Scientist: A tryptophan sits on a strand beside an arginine in our target, the DUF7024 domain-containing protein from an unclassified Bradyrhizobium.

The target sequence is MIEGWSEPEQWGTWSIARNCVLRFEVHPIPSRPVELVLACRAFISERNPQLQAACRVGNGAPQQLTFSREAFAGLRRLMLDPAAIAADGTLTISLSLSDPRSPADLGLSPDARPLGIGLERIWLDHDDHAARGG

The starting minibinder is MSSKEKRAKISYDEENGLVILYARPKDVRKVFRKILKRFKGKDEFYNAILFGGRVIMVQVKNKKFAEEIIEIMKEVLKENGYEIE

In silico complex, binder last:
């Protein structure tokens, strides 16, 4: 998977670094641009009320994901150009997080890993009816 | 041949139409390959994503098809010595 992420478990995985990389295998490779849907959450509290992630799907332009106290969990969408997927179905996403904090920094537990995004589920939205809620 | 505990988790996220498998990497890849071979091109099968080497997320149209995917997952895993959660 994976640089800067915890070992994947059945629920998902946490980012544990400012710069992190995800790898997926996607089949079939879509024939047109689609949205990549991430069910995810950010490690947010009163002391770190926002998190931003600059995301590159393959070698594409950066796309921004934003999390706040009011919207710390839910679905997030990234544009996925089929050209970003290698012929074998491999897709790489690089993330640069704004200011990930550890539970230890926040006085919540001894865990010193700088948590950012917890990725729970991922899928493709082929219908392209992604209305941005909110 | 030692008897090692092999555990897998299959879950169905009906709200998002996902069948999810968590297991050991080599066995996850066997399941992934079989699903793709069996269901490539079917209208009810949207895609399969292998995540982190250990998780498969299969996007399906409906619950009936999800049950077919789950049966394939169980079949392959049992052939490879798993007990399924």
């Amino acid at each position: 998977m994976i640089e800067g992420w915890s070992e994947p478990e059945q629920w998902g995985t946490w980012s544990i670094a400012r710069n992190c990389v995800l790898r997926f295998e996607v089949h079939p490779i879509p024939s047109r641009p689609v949205e990549l849907v991430l069910a995810c959450r950010a490690f947010i509290s009163e002391r770190n009320p926002q998190l931003q992630a600059a995301c590159r799907v393959g070698n594409g332009a950066p796309q921004q994901l934003t999390f706040s106290r009011e919207a710390f969990a839910g679905l997030r969408r990234l544009m996925l150009d089929p050209a970003a997927i290698a012929a074998d179905g491999t897709l790489t996403i690089s993330l640069s997080l704004s200011d990930p904090r550890s539970p230890a920094d926040l006085g919540l537990s001894p865990d010193a890993r700088p948590l950012g995004i917890g990725l729970e589920r991922i899928w493709l939205d082929h219908d392209d009816h992604a209305a941005r809620g909110g | 041949m030692s008897s090692k505990e092999k555990r897998a988790k299959i879950s169905y996220d009906e709200e998002n139409g996902l069948v999810i498998l968590y297991a050991r990497p080599k066995d996850v890849r066997k399941v992934f390959r079989k699903i793709l071979k069996r269901f490539k091109g079917k209208d009810e099968f949207y895609n399969a994503i292998l995540f982190g080497g250990r998780v498969i997320m299969v996007q399906v149209k409906n619950k009936k098809f999800a049950e077919e995917i789950i049966e394939i997952m169980k079949e392959v895993l049992k052939e490879n010595g798993y007990e399924i959660e």

Colleague: That is target Trp123, near Arg121. The binder's third strand pairs with the target strand carrying Phe24 and Glu25. These structures, and every verdict on whether a mutation helps, hurts or changes nothing, are computed rather than measured.

Scientist: Binder Gly52, in a loop, grazes target Ile2, Pro8 and Arg23. What does Gly52→Glu do?

Colleague: It underperforms the starting design in silico. Glutamate rests against target Ile2 and makes a backbone hydrogen bond with Arg23, so the contacts don't explain the loss.

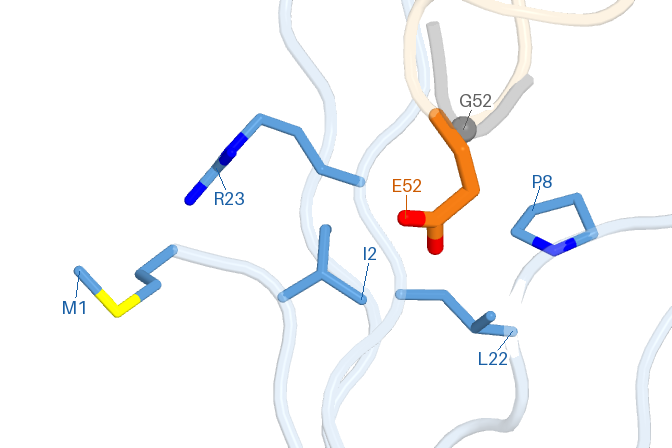
Gly52→Glu near target Ile2, Pro8 and Arg23, with the old side chain gray, the new one orange and target residues blue. Here and below, any dashes link polar atoms that lie close in one sampled model; a bond that most other predictions lack is treated as absent in the text.

Scientist: And Arg29→Leu + Val55→Ala? The helix arginine forms a salt bridge with target Glu25, while the valine, on strand four, brushes Glu9.

Colleague: Predicted binding is weaker. Neither replacement keeps steady contact, and binder Tyr22 leaves target Glu9 and Gln10. The lost salt bridge is a plausible cause, though it isn't isolated.

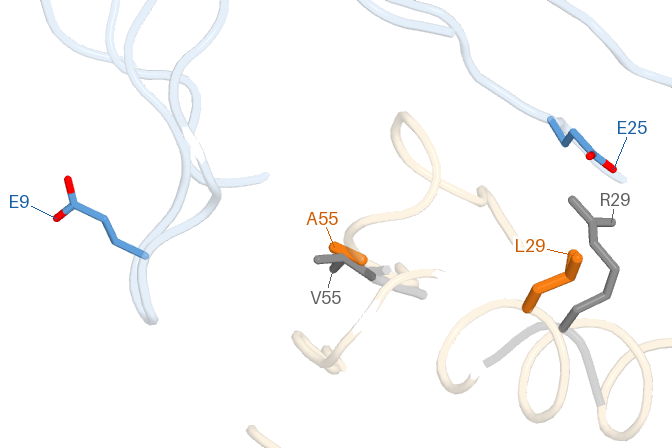
Arg29→Leu + Val55→Ala with target Glu9 and Glu25.

Scientist: What about Asn47→Trp + Gly52→Pro? The asparagine, on strand three, lies against target Leu124.

Colleague: The pair performs about the same in silico. Tryptophan spans target Pro28, Leu124 and His126, and proline meets Ile2, Leu22, Arg23 and Phe24. Binder Ile49 loses target Val26, perhaps offsetting the additions.

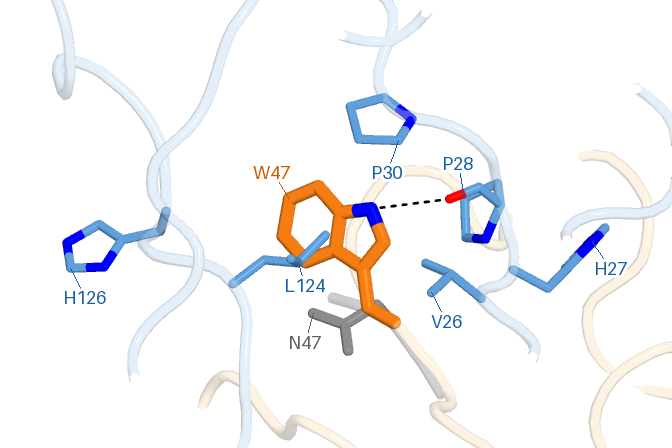
Asn47→Trp near target Pro28, Leu124 and His126.

Scientist: Take Ala48→His + Phe51→Tyr, both on strand three. The alanine's backbone bonds with target His27, and the phenylalanine contacts Thr13, Phe24 and Leu119.

Colleague: Predicted binding is far weaker. The backbone bond disappears and both new residues only skim the target. Histidine may disturb the strand pairing, or tyrosine's hydroxyl may suit the greasy patch poorly.

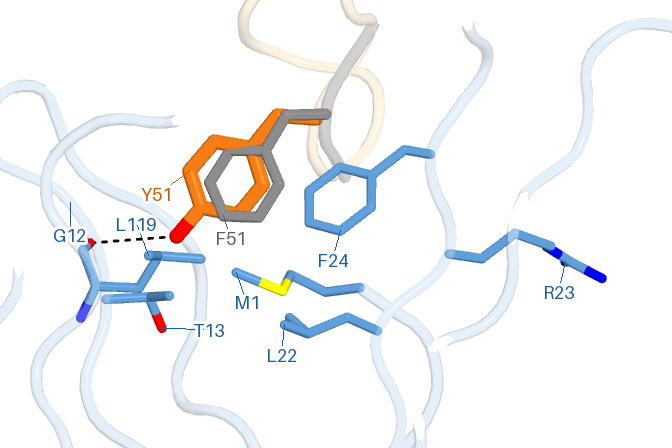
Phe51→Tyr with target Thr13, Phe24 and Leu119.

Scientist: How does Asp13→Gln + Ile20→Tyr fare? On the first two strands, the aspartate grazes target Arg121 and the isoleucine leans on it.

Colleague: Predicted binding hardly changes. Tyrosine keeps target Arg121 and hydrogen-bonds to the Gln10 backbone, while glutamine brushes Trp123. Binder Lys9 ends up near that arginine, and repulsion might cancel any gain.

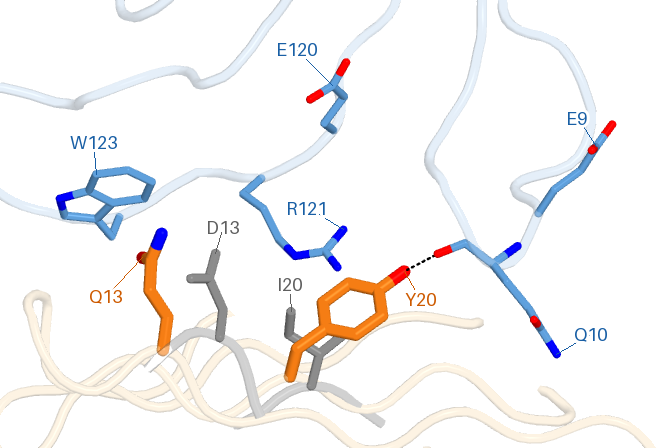
Asp13→Gln + Ile20→Tyr near target Gln10, Arg121 and Trp123.

Scientist: Leu18, on strand two, covers target Arg121 and Trp123. What happens with Leu18→His?

Colleague: It roughly matches the running best in silico. Histidine stays against the tryptophan and hydrogen-bonds to the arginine, but binder Ile49 and Met57 lose target Ile122. It looks like an even trade.

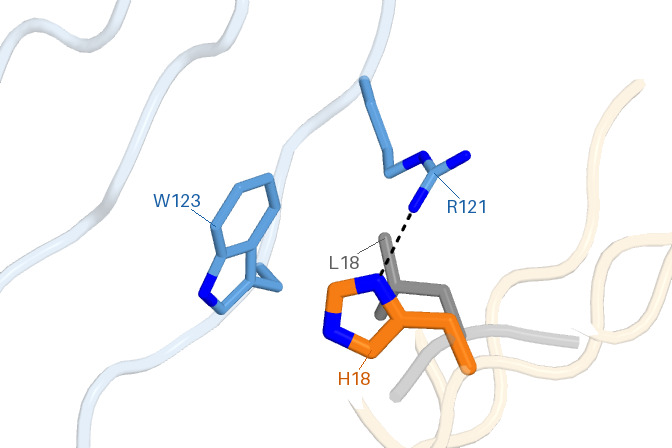
Leu18→His with target Arg121 and Trp123.

Scientist: And Asn16→Trp + Leu18→Trp? The loop asparagine also touches target Trp123.

Colleague: Again, predicted binding is about level. Binder Trp18 keeps that tryptophan but loses Arg121, while binder Trp16 lies on the target's tail, Arg132 through Gly134. A probably flexible tail may offer little grip.

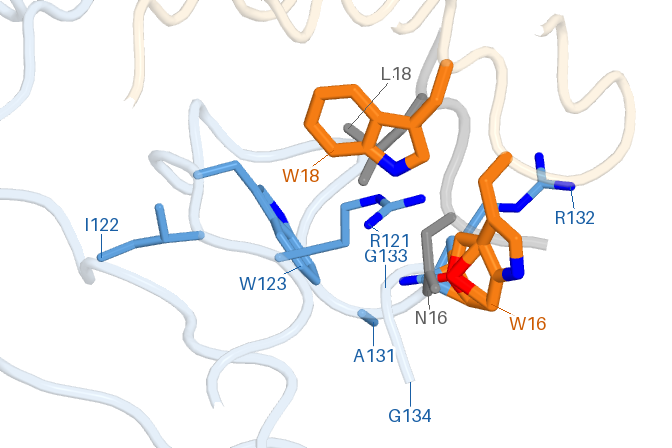
Asn16→Trp + Leu18→Trp with target Trp123, Arg132, Gly133 and Gly134.

Scientist: Gln59, on strand four, rests on target Trp123 and hydrogen-bonds to the Leu124 backbone. What does Gln59→Lys do?

Colleague: It is predicted to boost binding and becomes the running best. Lysine stays on the tryptophan, whose ring may favor its long chain and positive charge. Binder Asn47 takes over the bond to target Leu124, binder Tyr46 gains target His126, and binder Phe51 gains target Ile2.

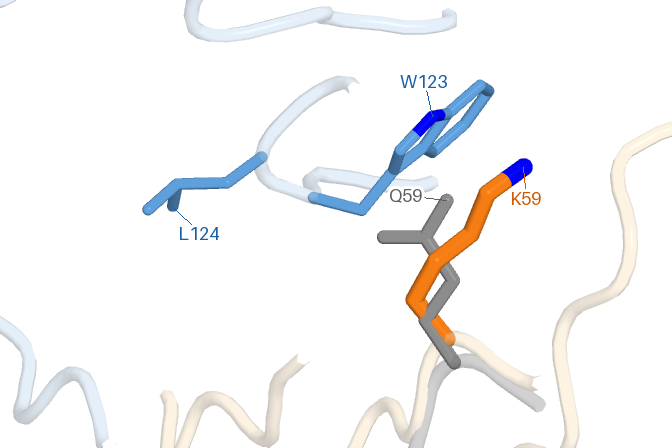
Gln59→Lys beside target Trp123 and Leu124.

Scientist: With that lysine now on target Trp123, what about Lys59→Ile?

Colleague: It underperforms badly in silico. Isoleucine touches target Trp123 and Leu124, but binder Asn47 loses its bond to Leu124, and Leu36 and Ile49 lose target His27 and Val26. A branched, uncharged side chain may seat the neighboring strand differently.

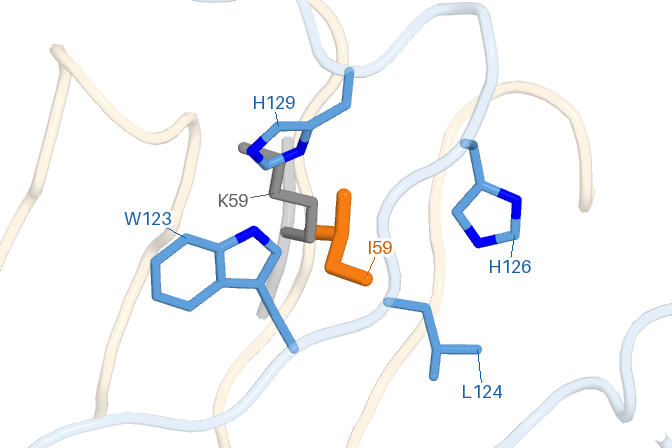
Lys59→Ile with target Trp123, Leu124 and His126.

Scientist: Suppose the leucine over target Arg121 and Trp123 changes through Leu18→Glu.

Colleague: That is predicted to diminish binding sharply. Glutamate forms a salt bridge with the arginine, but both it and binder Asn16 lose the tryptophan. Leucine, histidine and tryptophan all kept that ring contact, so it probably matters more than charge pairing.

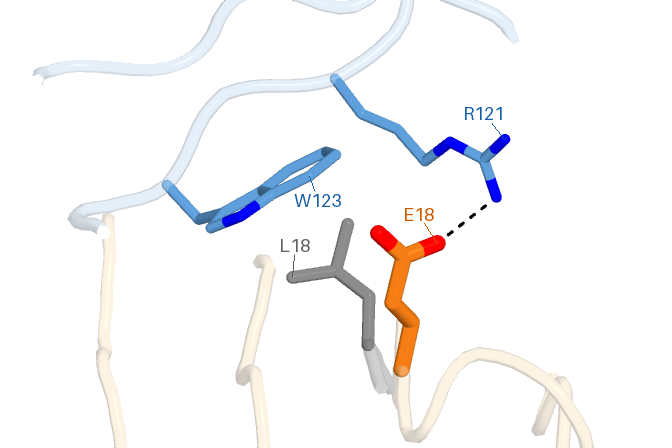
Leu18→Glu beside target Arg121 and Trp123.

Scientist: How about Tyr22→Asn + Phe32→His? The strand-two tyrosine lies on target Glu9 and Gln10, the helix phenylalanine on Glu25 and His27.

Colleague: Predicted binding is much weaker. Both replacements make only glancing contact, and binder Ile49 and Leu50 lose packing against target Val26 and Glu25. Broad rings seem useful even over polar residues, though the blame can't be divided.

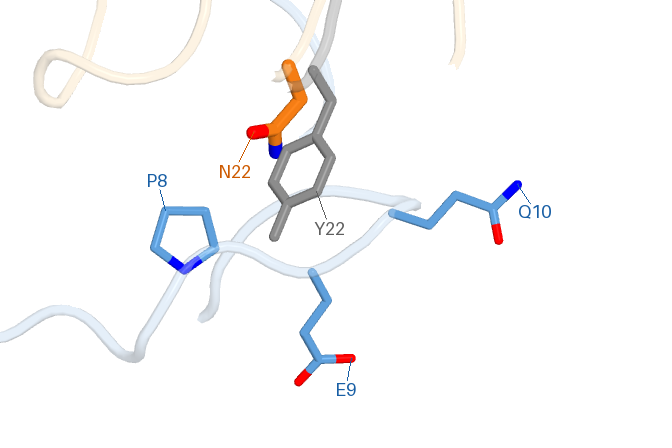
Tyr22→Asn near target Pro8, Glu9 and Gln10.

Scientist: Leu50, on strand three, pairs its backbone with target Glu25 and also packs against it. What does Leu50→Met do?

Colleague: Predicted binding is essentially unchanged. Methionine preserves both interactions, so another sizable nonpolar chain seems to serve.

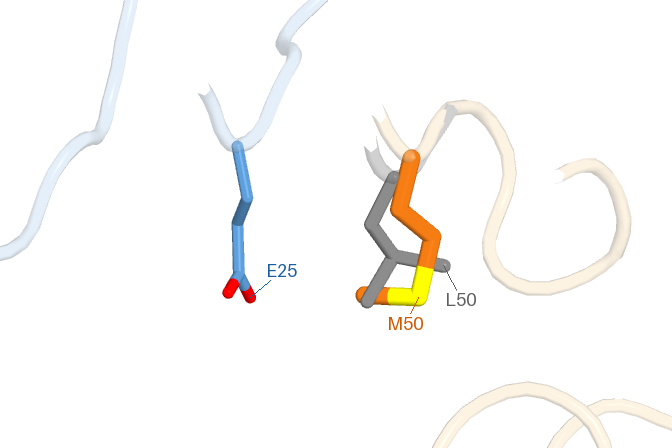
Leu50→Met with target Glu25.

Scientist: And Arg29→His + Lys59→Val, replacing the partners of target Glu25 and Trp123?

Colleague: This variant underperforms in silico. Histidine scarcely reaches the glutamate, while valine still touches the tryptophan. Either could be responsible, since earlier variants lacking the salt bridge or replacing the lysine also fell behind.

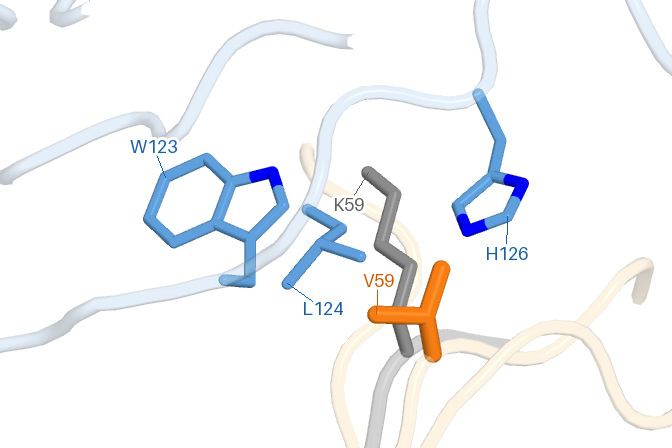
Lys59→Val near target Trp123, Leu124 and His126.

Scientist: Tyr46, on strand three, rests against target His126. What comes of Tyr46→Phe?

Colleague: It is predicted to diminish binding. Phenylalanine loses the histidine and merely brushes target Pro28. The hydroxyl may help position the ring, although no hydrogen bond to the target shows up.

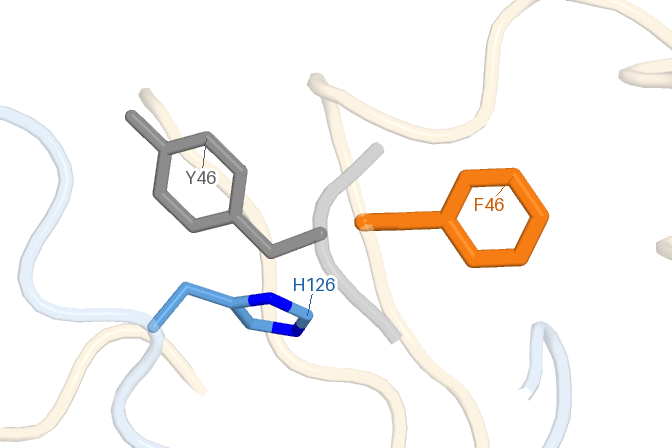
Tyr46→Phe with target His126.

Scientist: What about Leu50→Asn, at the leucine lying against target Glu25?

Colleague: Predicted binding is weaker. Asparagine keeps the backbone pairing and adds a hydrogen bond to the glutamate, but binder Arg29 loses its salt bridge, and Phe32 and Ile49 lose target His27 and Val26. A polar group here may compete with the arginine, as leucine and methionine would not.

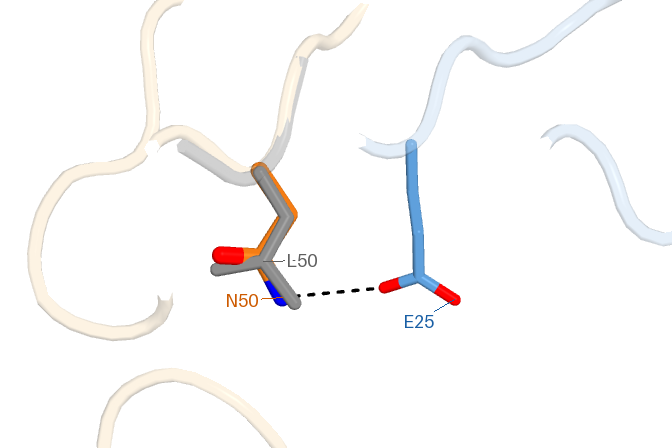
Leu50→Asn beside target Glu25.

Scientist: Consider Asn16→Tyr + Phe51→Leu. The asparagine touches target Trp123, and the phenylalanine now contacts Ile2, Thr13, Leu22, Phe24 and Leu119.

Colleague: The pair outperforms in silico and becomes the running best. Tyrosine spreads over target Ala39, Leu75, Arg121 and Trp123, unlike the earlier tryptophan on the tail. Leucine keeps just Ile2 and Phe24, while binder Gly52 gains a backbone bond with target Arg23. Wider coverage or longer strand pairing could explain it, but neither mutation is isolated.

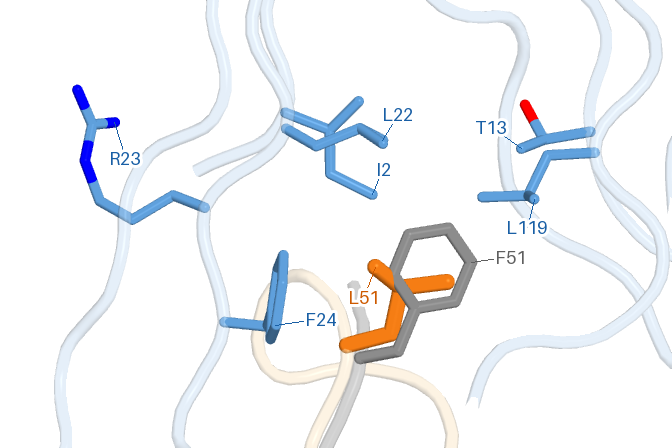
Phe51→Leu with target Ile2, Leu22, Phe24 and Leu119.

Scientist: From there, what does Ile20→Lys do to the isoleucine leaning on target Arg121?

Colleague: It underperforms in silico. Lysine hydrogen-bonds to the backbones of target Gln10, Trp11 and Glu120, but puts a positive charge near the arginine. Repulsion and lost packing probably outweigh those bonds, whereas the uncharged tyrosine kept the packing.

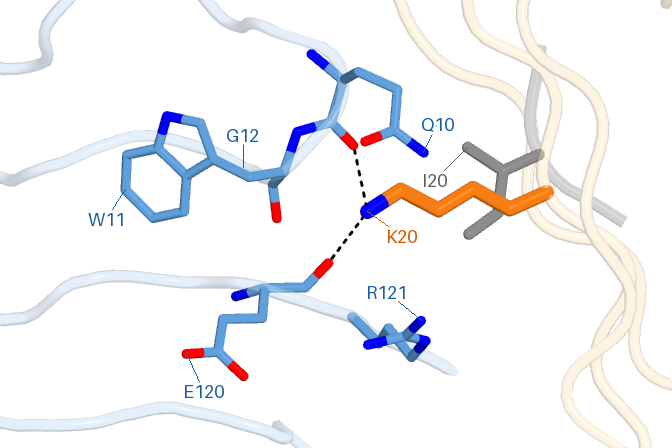
Ile20→Lys near target Gln10, Trp11, Glu120 and Arg121.

Scientist: And Ile49→Tyr + Leu51→Ile? The isoleucine sits among target Phe24, Val26, Ile122 and Trp123, and the leucine touches Ile2 and Phe24.

Colleague: Predicted binding is far weaker. Tyrosine gives up target Phe24 and Ile122 and bonds to the Leu124 backbone, which binder Asn47 loses. The new isoleucine trades target Ile2 for Ile122. The ring may be too bulky for this hydrophobic center, though the altered branching at position 51 could contribute.

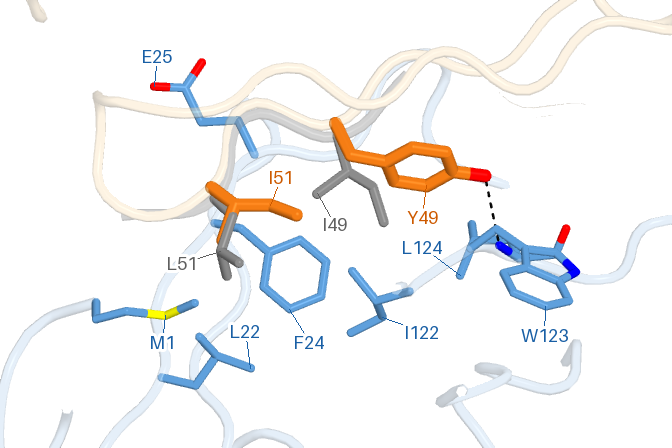
Ile49→Tyr + Leu51→Ile with target Phe24, Ile122, Trp123 and Leu124.

Scientist: Which design comes out best overall?

Colleague: The one carrying Asn16→Tyr + Phe51→Leu + Gln59→Lys, which outperforms the start in silico and has a confidently predicted interface.

Its sequence is MSSKEKRAKISYDEEYGLVILYARPKDVRKVFRKILKRFKGKDEFYNAILLGGRVIMVKVKNKKFAEEIIEIMKEVLKENGYEIE

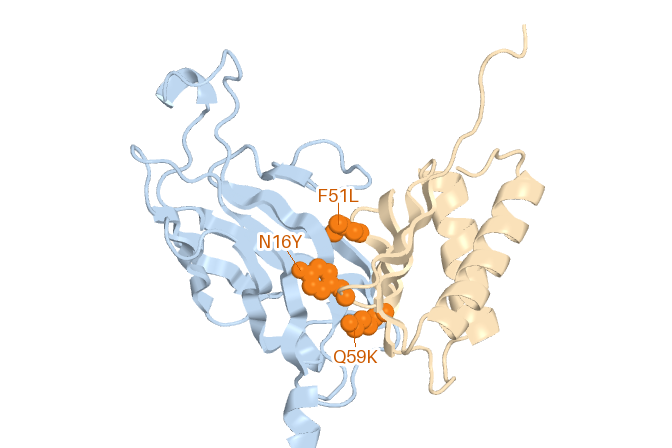
The final complex, with the target pale blue, the binder pale orange and side chains differing from the start as orange spheres.

Scientist: So what does this target want from a binder?

Colleague: The predictions favor backbone pairing of binder Ala48, Leu50 and Gly52 with target His27, Glu25 and Arg23, with binder Ile49 and Leu51 filling the hydrophobic patch around target Phe24. Around target Trp123 they favor Lys59, Tyr16 and an uncharged residue at 18 that stays on the ring. Target Glu25 suits binder Arg29, with a nonpolar neighbor at 50. Binder Tyr22, Phe32 and Tyr46 cover target Glu9, His27 and His126, respectively, though some of these preferences rest on paired mutations.

They disfavor glutamate at binder positions 18 and 52, lysine at 20, asparagine at 50, isoleucine or possibly valine at 59, and probably tyrosine at 49 or 51. Here, a new hydrogen bond or salt bridge seldom makes up for lost packing.